# Nanobody substitutions against a Halobacteriales polyketide cyclase/dehydrase

The nanobody covered one face of a helix near the target's C-terminus, along with nearby loops and strand residues, a surface that mixes hydrophobic and charged side chains. The target is a Halobacteriales protein of the polyketide cyclase/dehydrase and lipid transport family, or possibly one domain of it. All structures and binding effects here were computed, and none was measured.

Target sequence: MRTVEVSRFVAAPPAAVGNAVTAESLVAFEGTFSVRDVEEREGEWLVAASARGLDASFRVTETDAGWRVEQAGGAGPFETLTTEVSWRAENEGARVTATSTVSLGLPIAAVTDRIAAWKRRGELERFLDALADAV

Starting nanobody: QVQLQESGGGLVQAGGSLRLSCAASGSTRRPDFFGWYRQAPGKEREFVAAIRGRGDTLYADSVKGRFTISRDNAKNTVYLQMNSLKPEDTAVYYCAVSGPFSYYPDYWGQGTQVTVSS

Computed backbone of the complex, before any changes:
């Protein structure tokens, strides 16, 4: 199990960041999955997504500082995947931080989790870049 | 499916250099990363180095600074330049590839023997 953190300055006020971060964009902006459906239930969203014959589901909830995304059930490539996205005012814009904890639960877990963390950092960077472009 | 063919292994004296090649063929649409792993006799297979399509690299601590992974997209070939070789680097070296939705290698080559004599 490994934790990765990426942050980026976004030249937009925190309110604009908040409007651009949605259950859909939290999944879609990473660039791995296409969102097929978003279902809202009391305080949480279930996001159904797919990529080249792989289906995945994500549970999205609001937190005090932003949002949390978790891989739902056994639908997805990870044994565990939890991502938190938060932001705060910085200068004339916002500092957006994404933190993800990942585990594949495969044999030789220390090696496979290191590779997963390495790939996950790239996914979070793509998310932050897409967010910056959307605001 | 992807077929991987390693080459470039052999016998070398400690302090020497070797360059391994891994040619990929087959109908995979786009691999996400290529990797090198190695397995010494009586030991588990261990990670050596990986490279993604954008050129990002990852190295095991035991080889960082001595080994360099690189990729020739036109030839669909991945290389491992191994410098300052040590007897501890003796192993069968395997090329591996993973698709975009897998964080574990999907396909493995047959391996090439590297032997470093003191």
């Amino acid at each position: 199990m490994r934790t990765v953190e990426v942050s980026r300055f976004v030249a937009a006020p925190p309110a604009a960041v908040g409007n651009a971060v949605t259950a859909e964009s939290l999944v879609a902006f990473e660039g791995t999955f296409s969102v097929r459906d978003v279902e809202e239930r009391e305080g949480e969203w279930l996001v159904a997504a797919s990529a080249r014959g792989l289906d995945a589901s994500f549970r999205v909830t609001e937190t005090d500082a932003g949002w949390r995304v978790e891989q739902a059930g056994g639908a997805g490539p990870f044994e565990t995947l939890t991502t938190e996205v938060s932001w705060r005012a910085e200068n004339e814009g916002a500092r957006v931080t994404a933190t993800s904890t990942v585990s594949l639960g495969l044999p030789i877990a220390a090696v496979t989790d290191r590779i997963a963390a390495w790939k996950r950092r790239g996914e979070l960077e793509r998310f932050l870049d897409a967010l910056a472009d959307a605001v | 499916q992807v077929q991987l063919q390693e080459s470039g292994g052999g016998l070398v004296q400690a302090g020497g250099s070797l360059r391994l090649s891994c040619a990929a063929s087959g109908s995979t649409r786009r691999p996400d990363f290529f990797g090198w792993y190695r397995q010494a006799p009586g030991k588990e297979r261990e990670f050596v180095a990986a490279i993604r399509g954008r050129g990002d690299t990852l190295y095991a601590d035991s080889v960082k600074g001595r080994f360099t992974i690189s990729r020739d997209n036109a030839k669909n070939t991945v290389y491992l330049q191994m410098n300052s070789l040590k007897p501890e680097d003796t192993a069968v070296y395997y090329c591996a590839v993973s698709g975009p939705f897998s964080y574990y290698p999907d396909y493995w080559g047959q391996g090439t023997q590297v032997t470093v004599s003191s």

Residues are numbered sequentially along each chain, without an antibody numbering scheme. Each variant was built on and compared with the baseline, the best design up to that point.

## 1. Y103R

The binder's Y103, in CDR3, lay against target P77, F78, L104, A116 and K119 and hydrogen-bonded to E123. With arginine there, the modelled interaction got weaker and the binder could not be placed reliably. A flexible, charged side chain probably suited this largely hydrophobic patch less than a ring did.

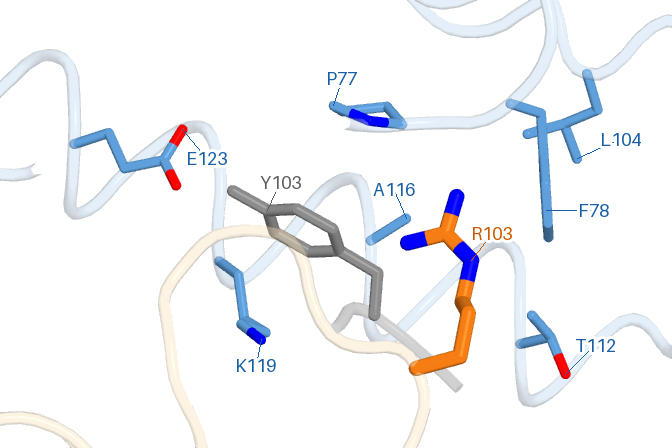
Y103R beside target P77, F78, K119 and E123, with the old side chain gray, the new one orange and target residues blue. These views use one predicted model apiece and draw its polar contacts as dashes; only those that persist from model to model count as bonds in the text.

## 2. F33H, P100R and F101W

Binder F33, in CDR1, touched target I115, W118 and K119. In CDR3, P100 grazed K119, while F101 met target T32, A51, R52 and L54. The modelled interaction got stronger, and all three substitutions entered the baseline.

H33 kept W118 and K119. R100 hydrogen-bonded to T32 and, through its backbone, to K119. W101 reached target F33 and P77 and bonded to the backbone of target R52, although binder Y103 lost its bond to E123. The added CDR3 contacts may explain the gain, but no substitution was isolated.

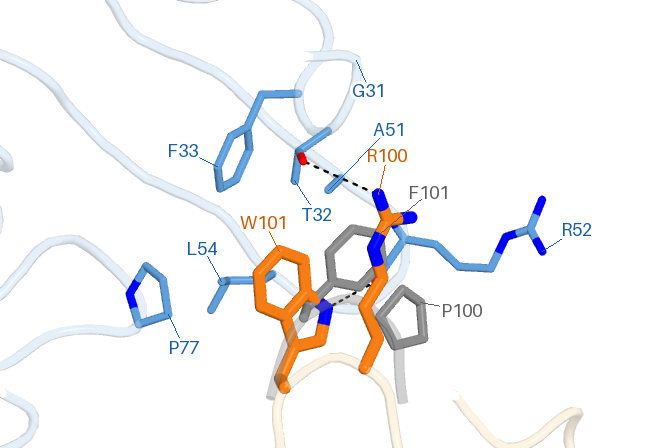
F101W and P100R among target T32, F33, R52, L54 and P77.

## 3. T57L and Y103A

The backbone of binder T57, in CDR2, hydrogen-bonded to target W118, and Y103 now rested on target L104, T112, I115, A116 and K119. This pair made the modelled interaction far weaker, leaving no dependable pose. Losing the ring is a plausible cause, though T57L may have contributed.

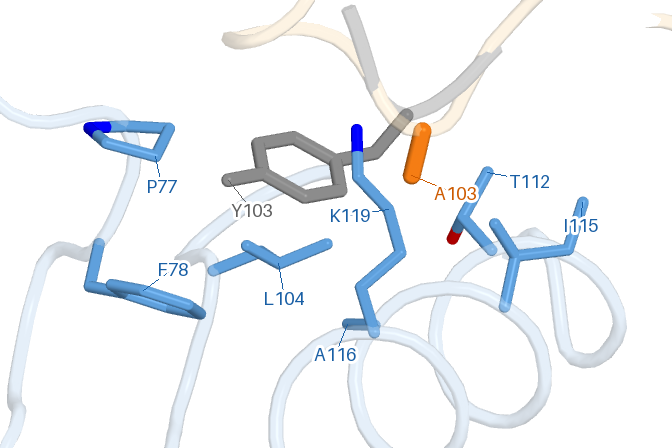
Y103A near target L104, I115, A116 and K119.

## 4. P31I, R52M and Y104P

Binder P31 had no lasting contact. Binder R52, in CDR2, lay along target W118 and K119, near the positive charges of K119 and R126, and Y104 touched target I108 and T112. The modelled interaction weakened. I31 remained out of contact, M52 kept the packing, and P104 touched only target L106. Proline may have cost CDR3 surface or shape, but the effects were not separated.

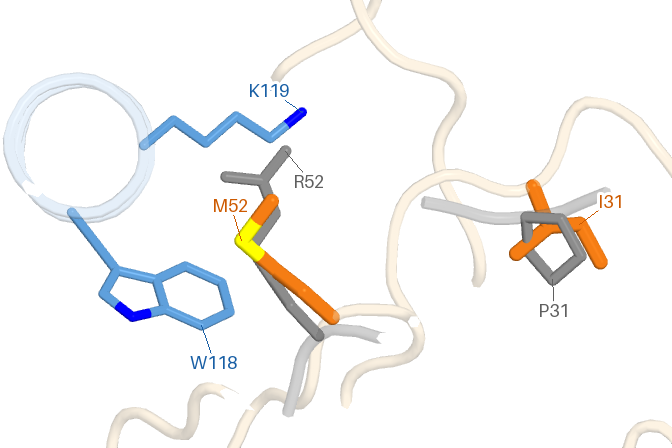
R52M and P31I, with target W118 and K119.

## 5. D32E

Binder D32, in CDR1, formed a salt bridge with target K119. Lengthening it to glutamate left the modelled interaction much weaker and the pose uncertain. Since the charge was unchanged, the position probably depended on aspartate's precise reach.

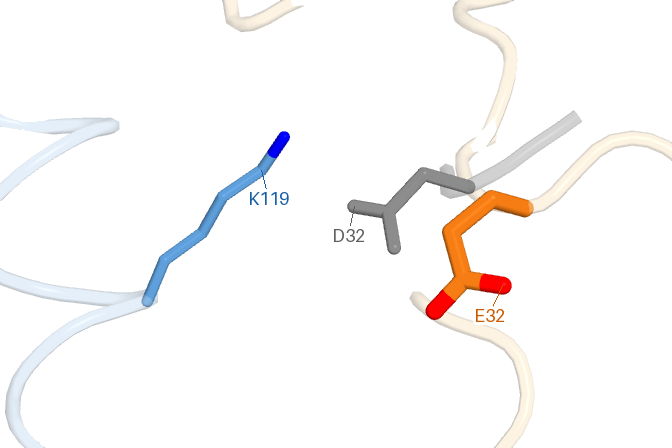
D32E near target K119, with the variant laid onto the earlier design's pose.

## 6. Y103H

Binder Y103 sat against target L104, T112, I115, A116 and K119. Histidine gave a weaker modelled interaction. It kept these neighbours except T112, and binder W101 picked up target A51. The smaller, more polar ring presumably filled the site less well.

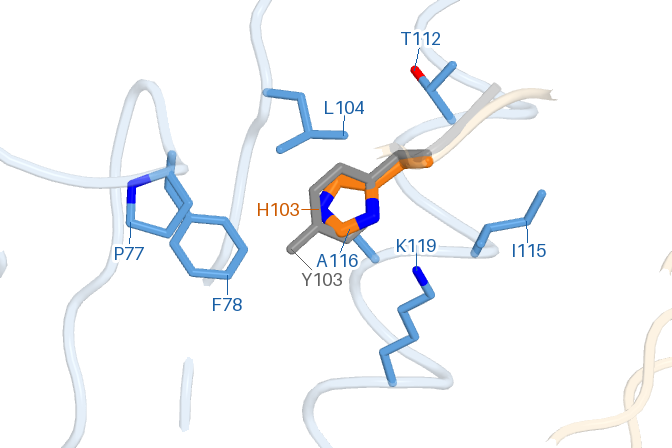
Y103H with target L104, T112, I115, A116 and K119.

## 7. Y59F and Y104F

Binder Y59, in CDR2, made a backbone hydrogen bond to target R114, and Y104 touched I108 and T112. Removing both hydroxyls weakened the modelled interaction, and no reliable pose emerged. The contacts do not explain this, since phenylalanine could in principle preserve them.

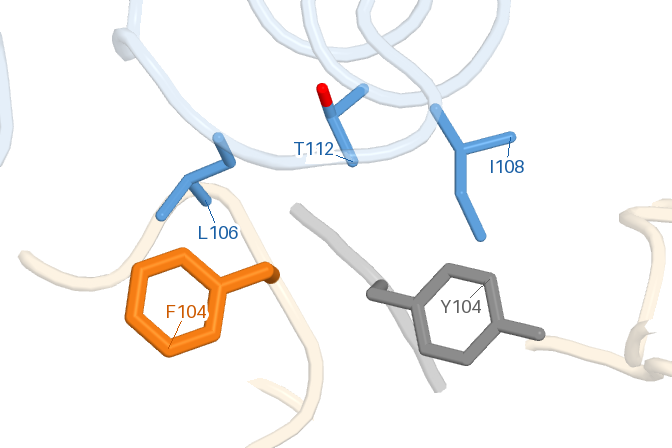
Y104F near target L106, I108 and T112.

## 8. R30S

Binder R30, in CDR1, had no consistent contact with the target. The modelled interaction got weaker with serine. S30 made no contact either, but binder R100 lost its hydrogen bond to target T32, and W101 its bond to the backbone of target R52. This suggests an indirect effect on how CDR3 sat.

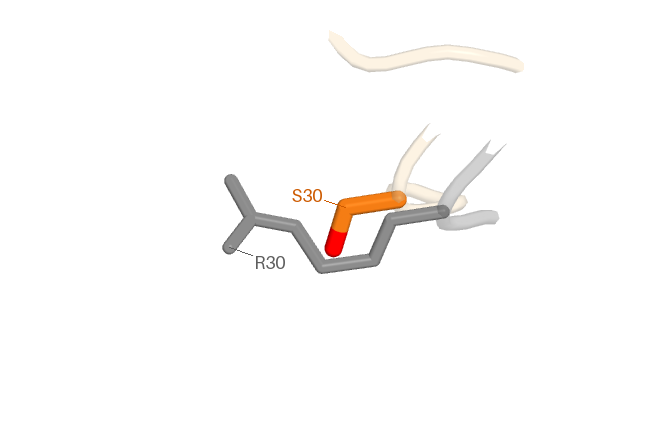
R30S, with no target residue close enough to be drawn.

## 9. H33V, Y59H and S102N

Binder H33 leaned on target W118 and K119, while the backbones of Y59 and S102 bonded to target R114 and K119, respectively. The modelled interaction became far weaker, with no trustworthy placement. Disturbing several footholds on the helix may have been too much, but none can be singled out.

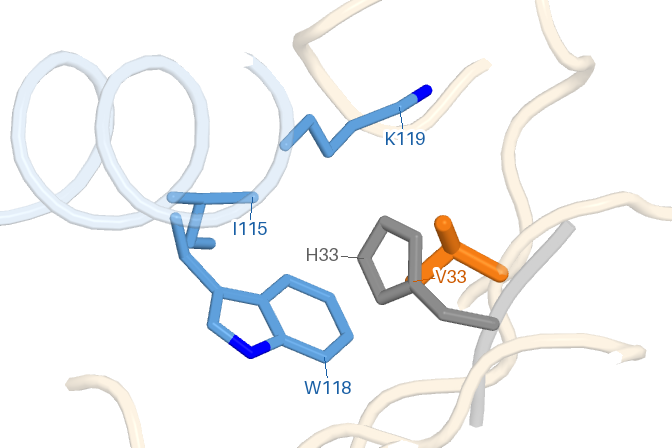
H33V beside target I115, W118 and K119.

## 10. D32S

Serine replaced binder D32, the salt-bridge partner of target K119. A much weaker modelled interaction resulted, without a settled pose. Together with D32E, this suggests that both aspartate's charge and its length mattered.

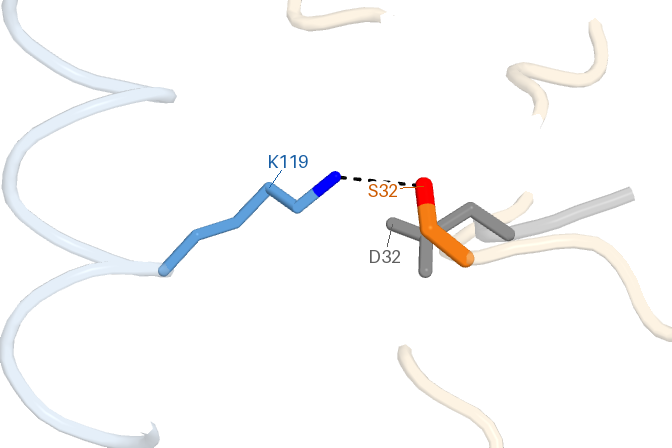
D32S near target K119.

## 11. L58Y

Binder L58, in CDR2, nestled among target R114, I115 and W118. Tyrosine weakened the modelled interaction sharply and left the binder's position unresolved. The larger, rigid ring probably did not fit where leucine had.

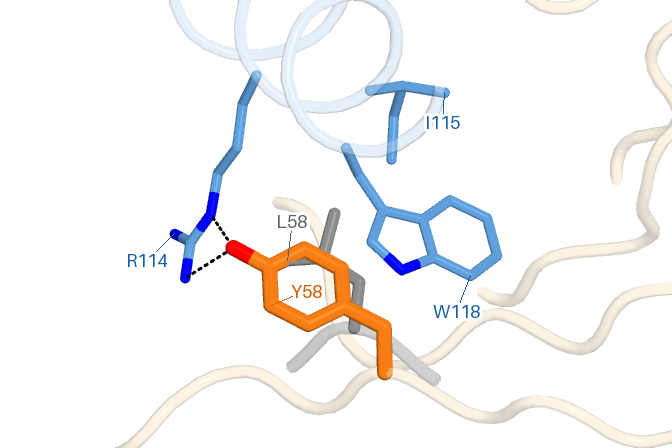
L58Y among target R114, I115 and W118.

## 12. D56S

Binder D56, in CDR2, rested against target W118. With serine the modelled interaction got stronger, and this variant became the baseline. S56 kept the contact and added a hydrogen bond to W118. A small neutral hydroxyl likely suited the tryptophan better than a carboxylate, which is costly to shield from water.

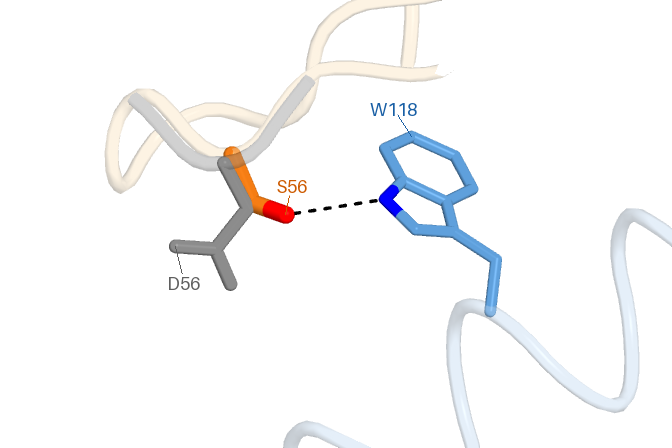
D56S beside target W118.

## 13. R52Q

Binder R52 lay against target W118 and K119, close to the lysine's like charge. Glutamine made the modelled interaction weaker. Q52 touched only W118, and binder H33 and R100 lost hydrogen bonds to target K119 and T32, respectively. These losses may have outweighed the relief of repulsion and gains such as a salt bridge from binder R54 to target D129.

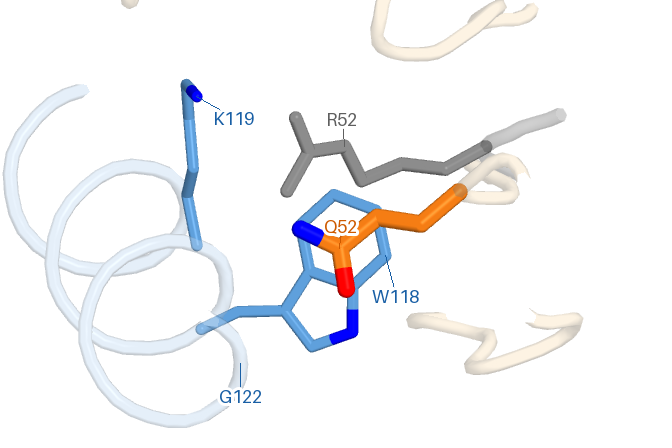
R52Q with target W118, K119 and G122.

## 14. R52N

Asparagine took the place of binder R52, against target W118 and K119. The modelled interaction got far weaker, and the pose was no longer dependable. Asparagine, shorter than glutamine, may have been unable to cover W118.

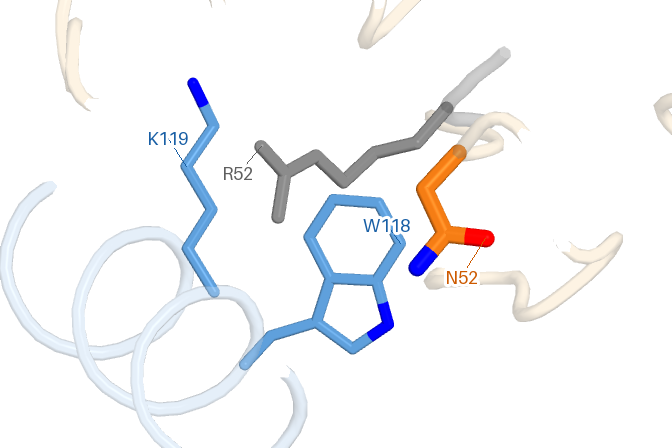
R52N near target W118 and K119.

## 15. R52Q and S98T

This variant changed binder R52, which touched target W118 and K119, along with S98, a CDR3 residue without steady contacts. The modelled interaction strengthened, and both substitutions were carried forward.

Q52 again touched only W118, and T98 just brushed K119. Binder D32 now lay against K119 and formed a salt bridge with target R126, though several hydrogen bonds were lost. Because R52Q alone had been unfavourable, S98T made the difference in this background, perhaps by repositioning the loops. It was never tried alone.

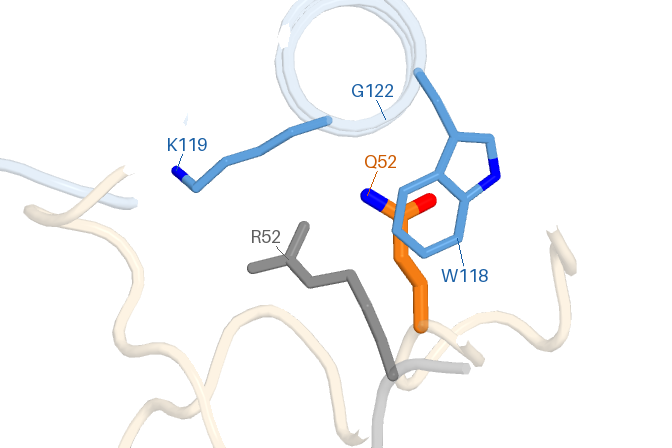
R52Q beside target W118, K119 and G122.

## 16. R29S, P31I and G99L

In CDR1, binder R29 sat near the like charge of target R52, and P31 had no stable contact. In CDR3, G99 only skimmed target K119. The modelled interaction got stronger, so all three joined the baseline. S29 and I31 made no lasting contacts, L99 still only skimmed K119, and binder R100 lost its packing against target T32. Less repulsion or a better loop shape could account for the gain, but neither was isolated.

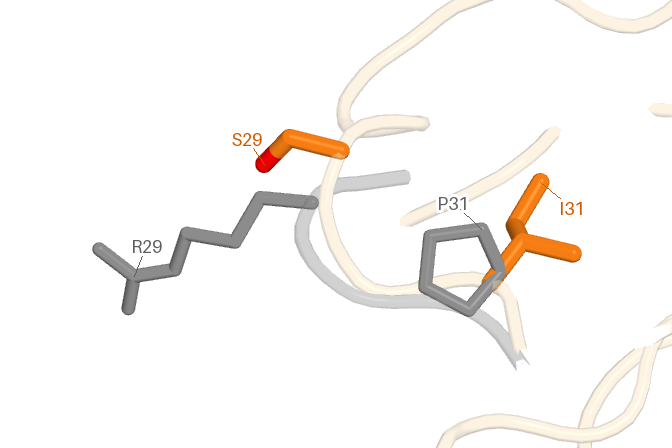
R29S and P31I, with no target residue near enough to be drawn.

## 17. A50W and Y103F

Binder A50, in CDR2, touched target W118. Y103 was again against target P77, F78, A116 and K119 and hydrogen-bonded to E123. The pair produced a far weaker modelled interaction and no reliable pose. Tryptophan may have crowded W118, and phenylalanine could not bond to E123, so either could be responsible.

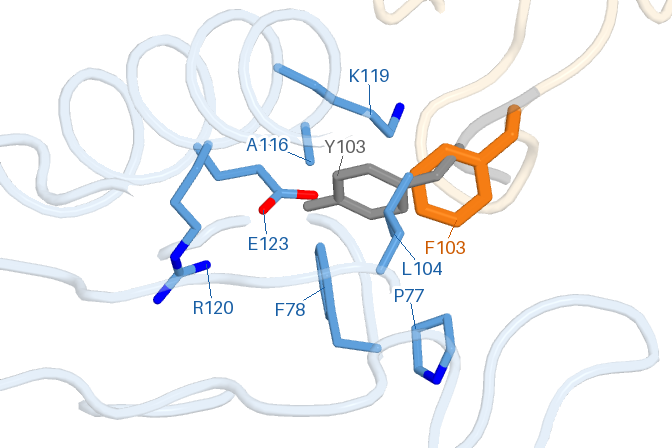
Y103F near target P77, F78, K119 and E123.

## The final design

Variant 16 was the best overall, carrying R29S, P31I, F33H, R52Q, D56S, S98T, G99L, P100R and F101W. Its modelled interaction was far stronger than the starting design's, and its interface was predicted with confidence.

Final nanobody: QVQLQESGGGLVQAGGSLRLSCAASGSTSRIDHFGWYRQAPGKEREFVAAIQGRGSTLYADSVKGRFTISRDNAKNTVYLQMNSLKPEDTAVYYCAVTLRWSYYPDYWGQGTQVTVSS

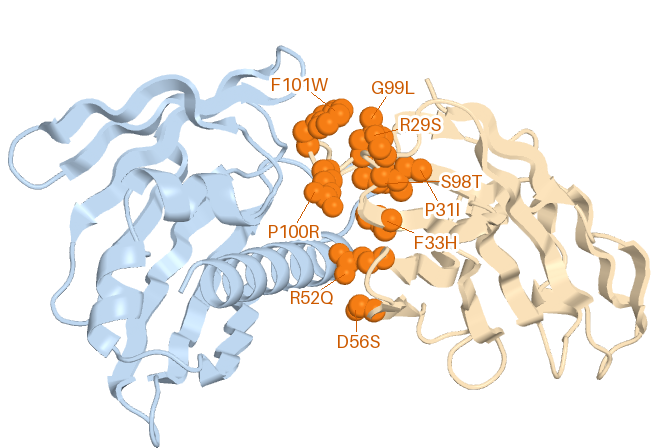
The final complex, with the target pale blue, the binder pale orange and side chains that differ from the start as orange spheres.

## What the target wants from a binder

The predictions favored a close fit around target R114, I115, W118 and K119. Around W118, that meant a small hydroxyl at binder position 56 and leucine at 58, alongside A50 and H33. Glutamine at 52 was favored only with T98. Backbone hydrogen bonds from binder positions 57, 59, 100 and 102 also held this helix.

At binder position 32, the predictions favored aspartate, facing target K119 and R126. Binder R54 and D61 supplied further salt bridges, to target D129 and R114. In CDR3, tyrosine was preferred at 103, by target P77, F78 and E123. W101, which arrived together with R100 and H33, covered target A51, R52 and L54, and Y104 covered I108 and V111.

The predictions argued against replacing binder D32 or Y103, putting tyrosine at 58 or asparagine at 52, and trimming R30 to serine despite its lack of steady contacts. Changes to binder A50, T57, Y59, S102 and Y104 lost ground only in combinations, so the case against them is less certain.